# A minibinder for a globin-coupled chemotaxis protein

A helical leucine, with charged side chains close by, marked this binding site on a globin-coupled methyl-accepting chemotaxis protein from Roseobacteraceae. Variants of a 64-residue minibinder were compared against it. All structures and outcomes described here were computed, and none was measured in an experiment.

The target sequence, possibly a single domain: MLAVKQISLVRNDFRRLAPVRPEMFKRFYERLFEIAPHTRDLYSESLTEEAIRVNGLLEIAFLSLDHPQAMFATLHTLGRDFSGFGIWETQSDLVVDLLVEVFAEFGGEDWGTELEKAWHSVLSFIAQGMKEGVVPKGAIA

The starting binder: MSFLLQTAEEFEAKFGGSKAVRELVEKVRAVPVEDQEDVMEEFFEEHPKLFKELIKVGIEMLSR

A model of the two together, with the target as the first chain:
């Protein structure tokens, strides 16, 4: 599934971003509202508060990636209980693409193809886990 | 400052704190924000049942 190196790259980069995460996640919502203006009606809180919420989601998700026995349960609960907004499970490709774009904007000298692919892979995996929390486990294609 | 530290503090406040959680909060506060996730990760390897409980509190905080 996810390579250990990809998880390490993302966690190290996310840790580096700590001082600028509030600004970075506000930028995510600004782009979201530009591309999908309808989503603006879903968010009544300030962008500062919404940035705190998405940062908290990612902190929880990344912590779970190193705990396989609890990882899927955590991601499932996030998908089920992270607000009634639904964007992570219904528009996951949009969310992932926008987050990667925002991380690239704040990426500095270390941003490159390997890190970009790692972010995309990790975020896609998280989004898939959250989607599975909405769909009954054990469904077979 | 980090969301996970805020989550641990909320758990301590709501439930009177277990010794383990109180020690976690003290340990996390002692390190720079960029190191706080590593401290949390080490704690949850030692206390996997508390991981589930603290994550539940954290998800509840996200829903406020």
């Amino acid at each position: 599934m996810l390579a250990v190196k990809q998880i390490s790259l993302v966690r190290n980069d996310f840790r580096r971003l700590a001082p600028v995460r509030p600004e970075m996640f506000k930028r995510f919502y600004e782009r979201l509202f530009e591309i999908a203006p309808h989503t603006r009606d879903l968010y009544s809180e300030s962008l500062t508060e919404e940035a705190i919420r998405v940062n908290g989601l990612l902190e929880i998700a990344f912590l779970s990636l190193d705990h396989p026995q609890a990882m899927f349960a955590t991601l499932h609960t996030l998908g089920r209980d992270f607000s009634g907004f639904g964007i992570w499970e219904t528009q996951s490709d949009l969310v992932v693409d926008l987050l990667v774009e925002v991380f690239a904007e704040f990426g500095g000298e270390d941003w490159g193809t390997e890190l970009e692919k790692a972010w995309h892979s990790v975020l896609s995996f998280i989004a898939q886990g959250m989607k599975e929390g909405v769909v009954p486990k054990g469904a077979i294609a | 400052m980090s969301f996970l530290l805020q989550t641990a503090e909320e758990f301590e406040a709501k439930f009177g704190g277990s010794k383990a959680v109180r020690e976690l909060v003290e340990k996390v506060r002692a390190v720079p924000v960029e190191d706080q996730e590593d401290v949390m990760e080490e704690f949850f390897e030692e206390h996997p049942k508390l991981f589930k409980e603290l994550i539940k509190v954290g998800i509840e905080m996200l829903s406020r």

That leucine, target Leu63, initially met Glu41 and Phe44 from binder helix 3 and Phe51 from binder helix 4. The rest of helix 4 ran past target Ile60 and Leu78, while helix 1 rested near target Gly56 and Glu59. Acidic residues on helix 3 faced target Arg11, Arg15 and Arg21.

Each step applied one or more edits to the parent sequence, meaning the best binder so far, and was judged against it.

## The face of helix 4

Step 1, F51L+L62M, came out behind in the prediction. Binder Phe51 had lain against target Leu63, Ser64, His67 and Ala70, and binder Leu62 against target Arg53, Gly56, Leu57 and Ile60. The variant could not be placed reliably. Both replacements were hydrophobic, which suggested that shape mattered too, but neither could be blamed alone.

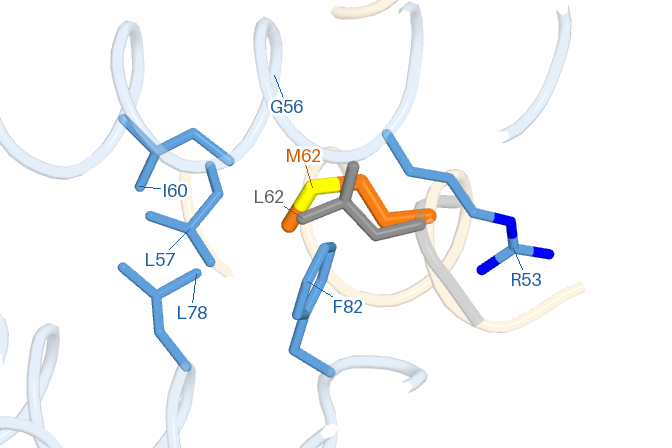
The L62M edit, old side chain in gray and new in orange, with target residues including Arg53, Leu57 and Ile60 in blue. The close-ups each come from a single predicted structure, whose polar contacts are dashed; a bond that most other predictions lack is treated as absent in the text.

Predicted affinity fell with G58Y in step 2. Binder Gly58 had only grazed target Ile60, and the tyrosine variant had no dependable bound structure. Glycine lets helices approach closely, so there may have been no room for a ring. The starting binder remained the parent sequence.

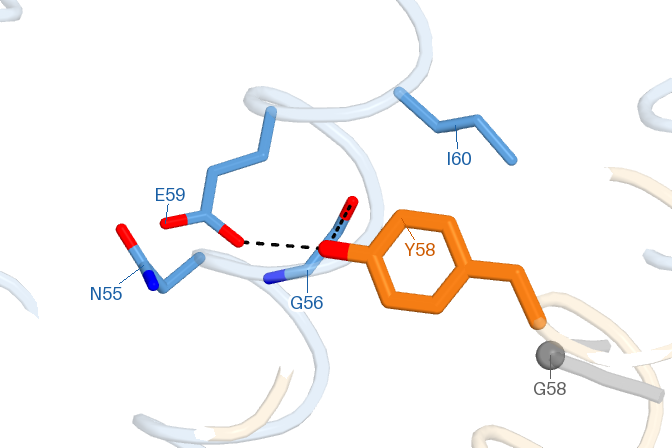
The G58Y edit beside target Asn55, Gly56, Glu59 and Ile60.

## Helix 3 and neighboring helix 1

In step 3, F44R was predicted to be helpful and was carried forward. Binder Phe44 had contacted target Leu63 and His67, whereas arginine hydrogen-bonded to the Leu63 backbone. Binder Met40 also settled against that leucine, and binder Ile59 against target Thr74. These gains apparently outweighed the costs: Arg44 sat near the similarly charged target Arg11, binder Glu41 lost its salt bridge to Arg11, and helix 1 lost its backbone hydrogen bonds to target Glu59.

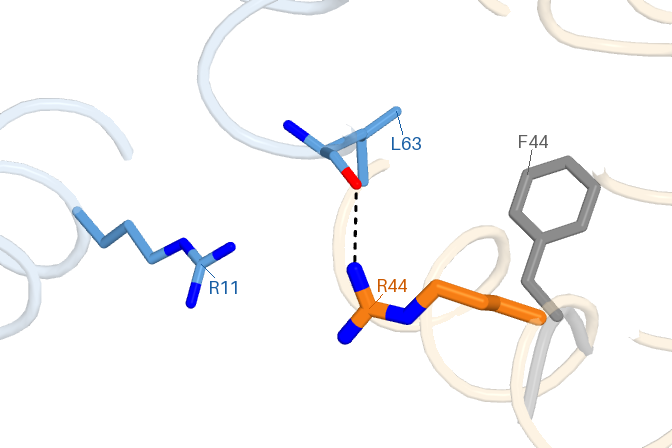
The F44R edit with target Arg11 and Leu63.

Q6F, in step 4, came out far behind in the prediction. Binder Gln6 had made no persistent contact with the target, and the variant found no convincing placement. The contacts did not explain this loss.

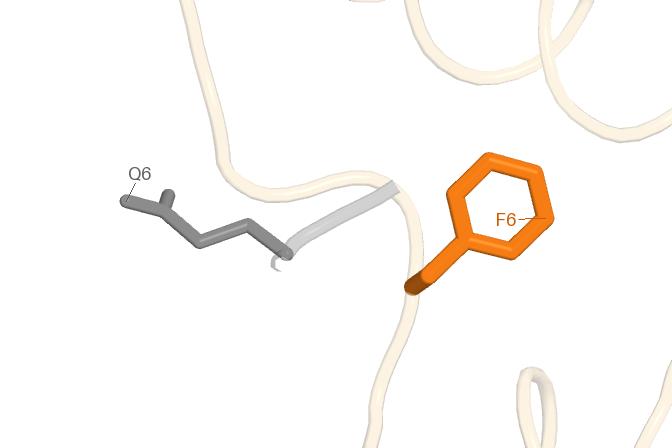
The Q6F edit, with no target residue near enough to be drawn.

With E37Q in step 5, predicted affinity rose. In the parent sequence, binder Glu37 only brushed target Arg15 and Leu63. Glutamine leaned on Leu63 and hydrogen-bonded to the side chain and backbone of target Glu59, while binder Glu41 regained its salt bridge to target Arg11. A neutral amide can donate hydrogen bonds, which probably suited an acidic neighbor better than another carboxylate did. E37Q joined F44R in the parent sequence.

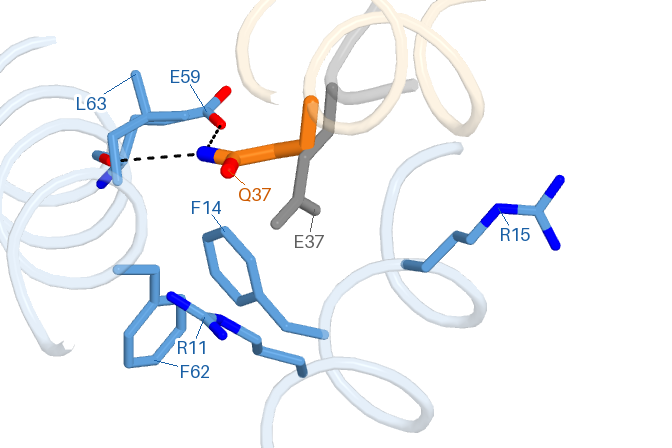
The E37Q edit among target residues including Arg15, Glu59 and Leu63.

## The hydrophobic center and its polar rim

Step 6 combined F3L+L62M and was predicted to be very harmful. Binder Phe3 had covered target Gly56, Glu59 and Ile60, while binder Leu62 occupied an overlapping patch extending to target Leu78 and Phe85. No trustworthy complex emerged. Reshaping both side chains may have spoiled their shared fit, although their separate effects were unresolved.

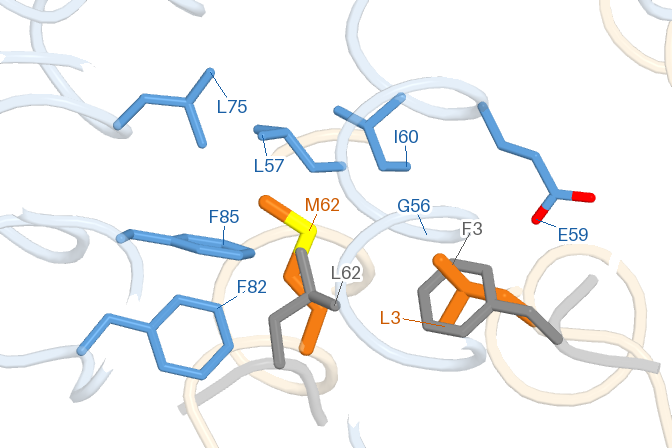
The F3L+L62M edits with target residues including Gly56, Glu59, Ile60 and Phe85.

Predicted affinity fell sharply in step 7, with F51R. Binder Phe51 had rested on target Leu63, but arginine merely skimmed target His67 and Ala70. Binder Gln37 and Met40 also lost their packing against Leu63, although Arg44 gained some. A charged group seemed a poor substitute for a ring beside this leucine.

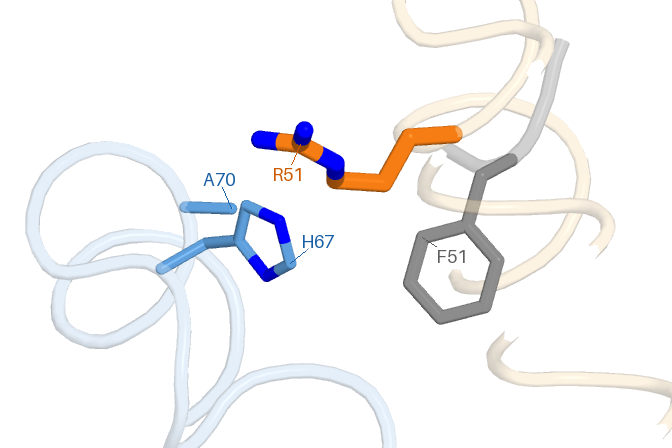
The F51R edit near target His67 and Ala70.

D38N+M61V, in step 8, was predicted to be harmless but no improvement, and was not kept. The salt bridge from binder Asp38 to target Arg15 gave way to a hydrogen bond and packing from asparagine, which may have been a fair exchange. Binder position 61 had no lasting target contact with either side chain.

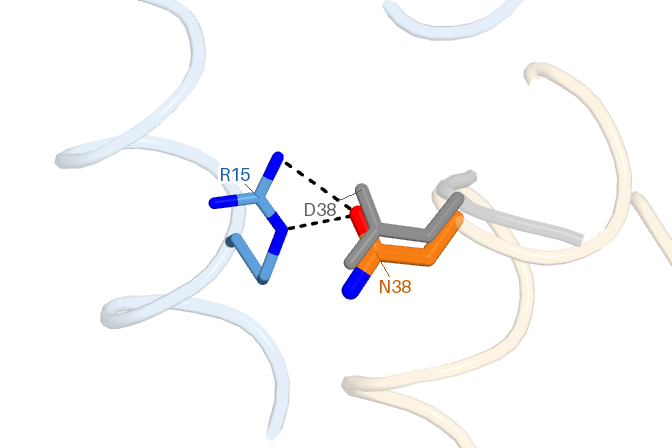
The D38N edit beside target Arg15.

In step 9, L4N left the design far behind in the prediction. Binder Leu4 had lain against target Glu59, and the variant's position on the target was uncertain. Leucine can cover the nonpolar stem of a glutamate and favors a helix, so the polar asparagine may have failed in either role.

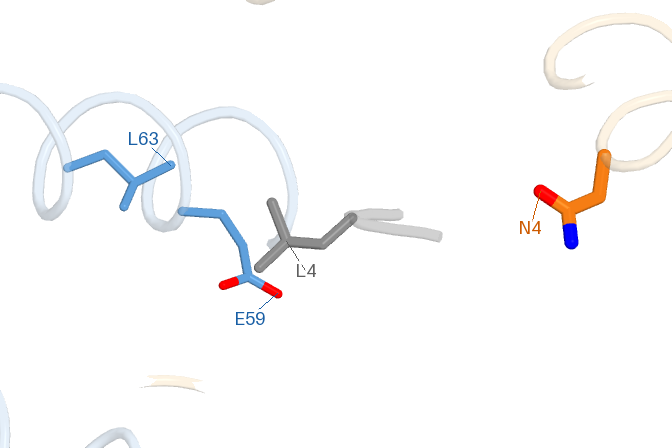
The L4N edit with target Glu59 and Leu63.

Step 10, F3A, was predicted to be harmful. Alanine still touched target Gly56 and gained a backbone hydrogen bond to target Glu59, but the ring's packing against target Glu59 and Ile60 disappeared. Binder Gln37 also lost its hydrogen bonds to Glu59. A methyl group probably covered too little of this surface.

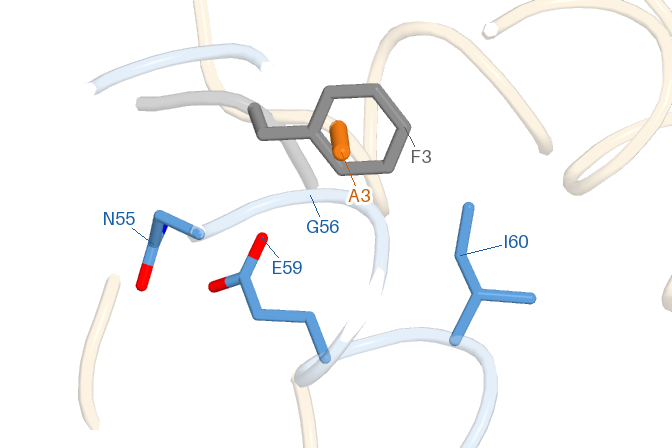
The F3A edit beside target Asn55, Gly56, Glu59 and Ile60.

E34D came out behind in the prediction at step 11. Binder Glu34 had lain along target Arg15 and formed a backbone hydrogen bond to it, whereas aspartate scarcely reached target Arg15 and Ala18. Because the charge was unchanged, shorter reach or aspartate's weaker preference for helices was a plausible cause.

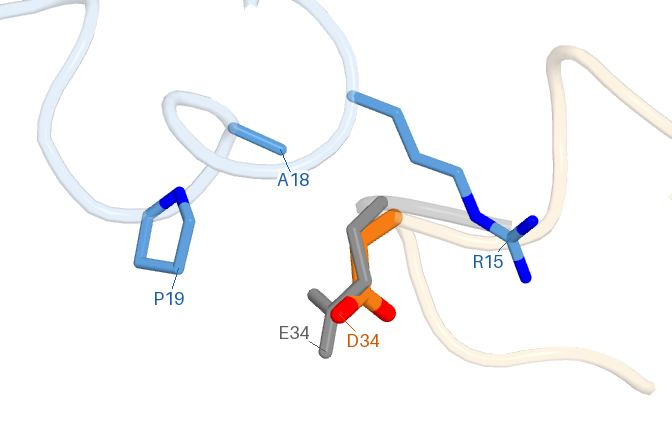
The E34D edit with target Arg15, Ala18 and Pro19.

Step 12 introduced L62H, and predicted affinity fell steeply. Histidine retained the backbone hydrogen bond to target Arg53 but lost leucine's packing against target Arg53, Gly56, Leu57, Ile60, Leu78 and Phe85. Binder Gln37 lost its contacts as well. The largely hydrophobic patch appeared unsuited to a rigid, polar ring.

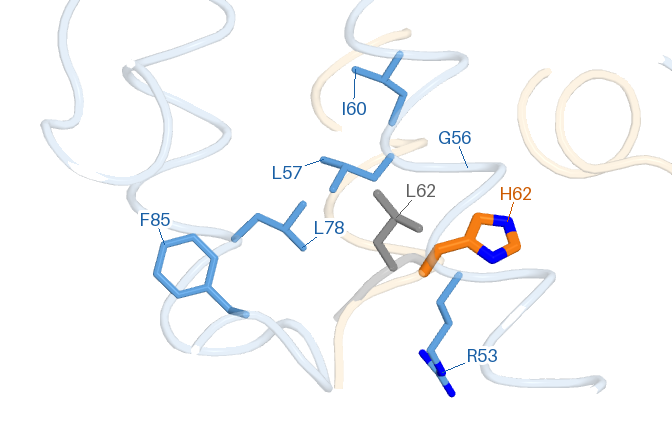
The L62H edit among target residues including Arg53, Leu57, Ile60 and Leu78.

The pair E34H+Q37Y, in step 13, was predicted to be strongly harmful. Binder His34 stayed against target Arg15 but lacked the earlier backbone hydrogen bond. Binder Tyr37 contacted target Phe62 and Leu63 and bonded to the Leu63 backbone, giving up glutamine's bonds to target Glu59. The new aromatic contacts apparently did not repay what was lost, though either edit could have been responsible.

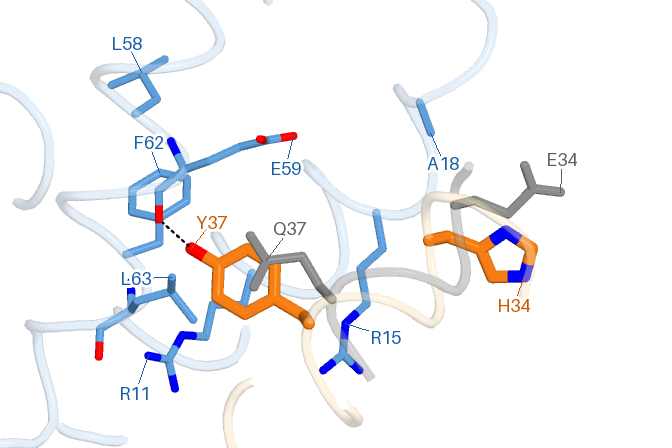
The E34H+Q37Y edits with target residues including Arg15, Glu59, Phe62 and Leu63.

In step 14, L4A+L62M came out far behind in the prediction. Binder Ala4 hardly reached target Glu59, where leucine had rested. Binder Met62 gained target Phe82 but no longer packed against target Arg53, Ile60 or Phe85. Every variant containing L62M had fared worse, yet each carried a second edit, so methionine's own effect remained unknown.

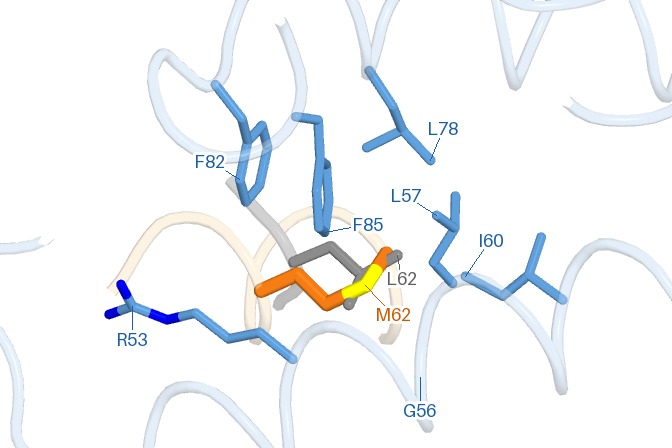
The L62M edit among target residues including Leu57, Ile60, Leu78 and Phe82.

Predicted affinity held about level with F3M in step 15, and the parent sequence stayed as it was. Methionine kept target Gly56, traded the ring's other packing for target Ile52, and made a backbone hydrogen bond to target Glu59. Binder Met1 and Ser2 also engaged Ile52 and Glu59, respectively. A long hydrophobic side chain could apparently compensate where alanine could not. Binder Gln37 lost its hydrogen bonds here too, so that loss alone was unlikely to explain the earlier setbacks.

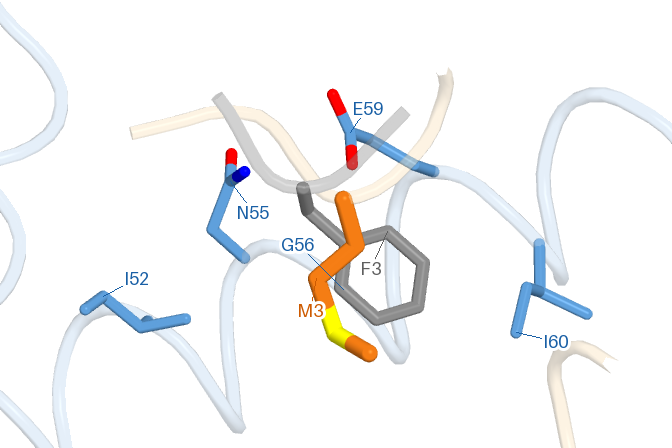
The F3M edit with target residues including Ile52, Gly56 and Glu59.

## The surface between target Arg11 and Asp66

With T7L+E41W in step 16, predicted affinity rose greatly, and both edits were kept. Binder Glu41 had formed a salt bridge with target Arg11. Tryptophan instead spread across target Arg11, Leu63 and Asp66 and hydrogen-bonded to the backbone of target Phe62, while binder Asp38 took up a salt bridge to Arg11. Binder Arg44 no longer sat close to that positive charge.

Binder Leu7 lightly touched target Ile60 and Leu63, where threonine had made no stable contact. An indole offers both a broad face and a hydrogen bond donor, making Trp41 a plausible contributor, but neither edit was tested alone.

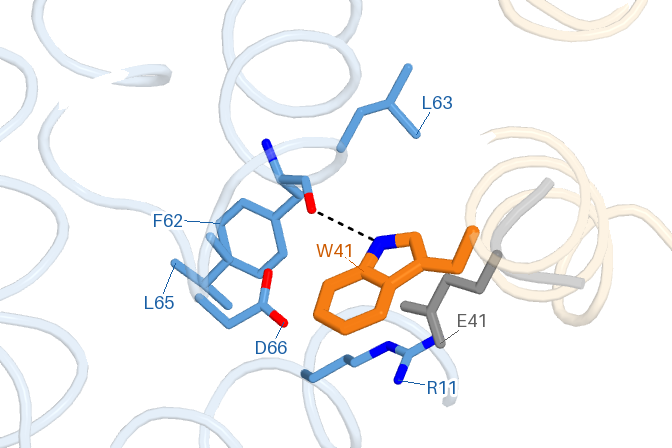
The E41W edit with target Arg11, Phe62, Leu63, Leu65 and Asp66.

## The interface as a whole

The best design carried T7L+E37Q+E41W+F44R. It came out far ahead of the starting binder in the prediction, and its interface was modelled with confidence.

The final sequence: MSFLLQLAEEFEAKFGGSKAVRELVEKVRAVPVEDQQDVMWEFREEHPKLFKELIKVGIEMLSR

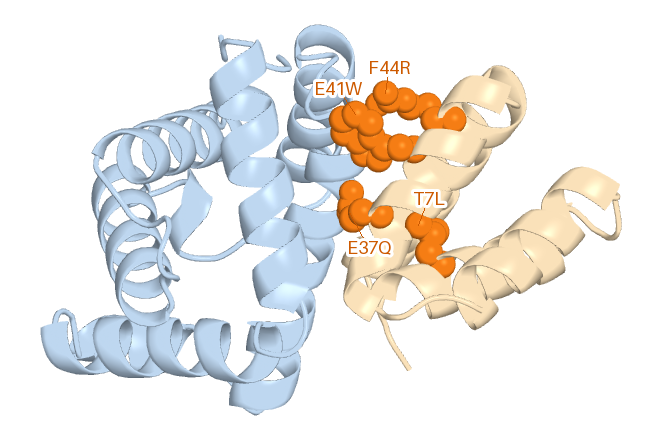
The final complex, with the target in pale blue, the binder in pale orange and side chains that differ from the start as orange spheres.

The predictions favored hydrophobic cover along the target helix bearing Gly56, Ile60 and Leu63. On the binder, this meant a large nonpolar side chain at position 3, either phenylalanine or methionine, with leucine at 4 and 62 and phenylalanine at 51. Binder Met40 and Ile55 added cover over target Leu63, and binder Ile59 reached target Thr74, Thr77 and Leu78, although these binder positions were never varied.

Around that center, the predictions favored binder Gln37 facing target Glu59, binder Trp41 together with Leu7, and binder Arg44, which in the final model bonded to the target's Leu63 backbone and paired with its Asp66. Beside target Arg15, glutamate was preferred to aspartate at binder position 34, while position 38 appeared to accept aspartate or asparagine. The changes to avoid, as modelled, were polar or charged replacements at binder positions 4, 51 and 62, a very small side chain at 3, and aromatic bulk at 6 or 58.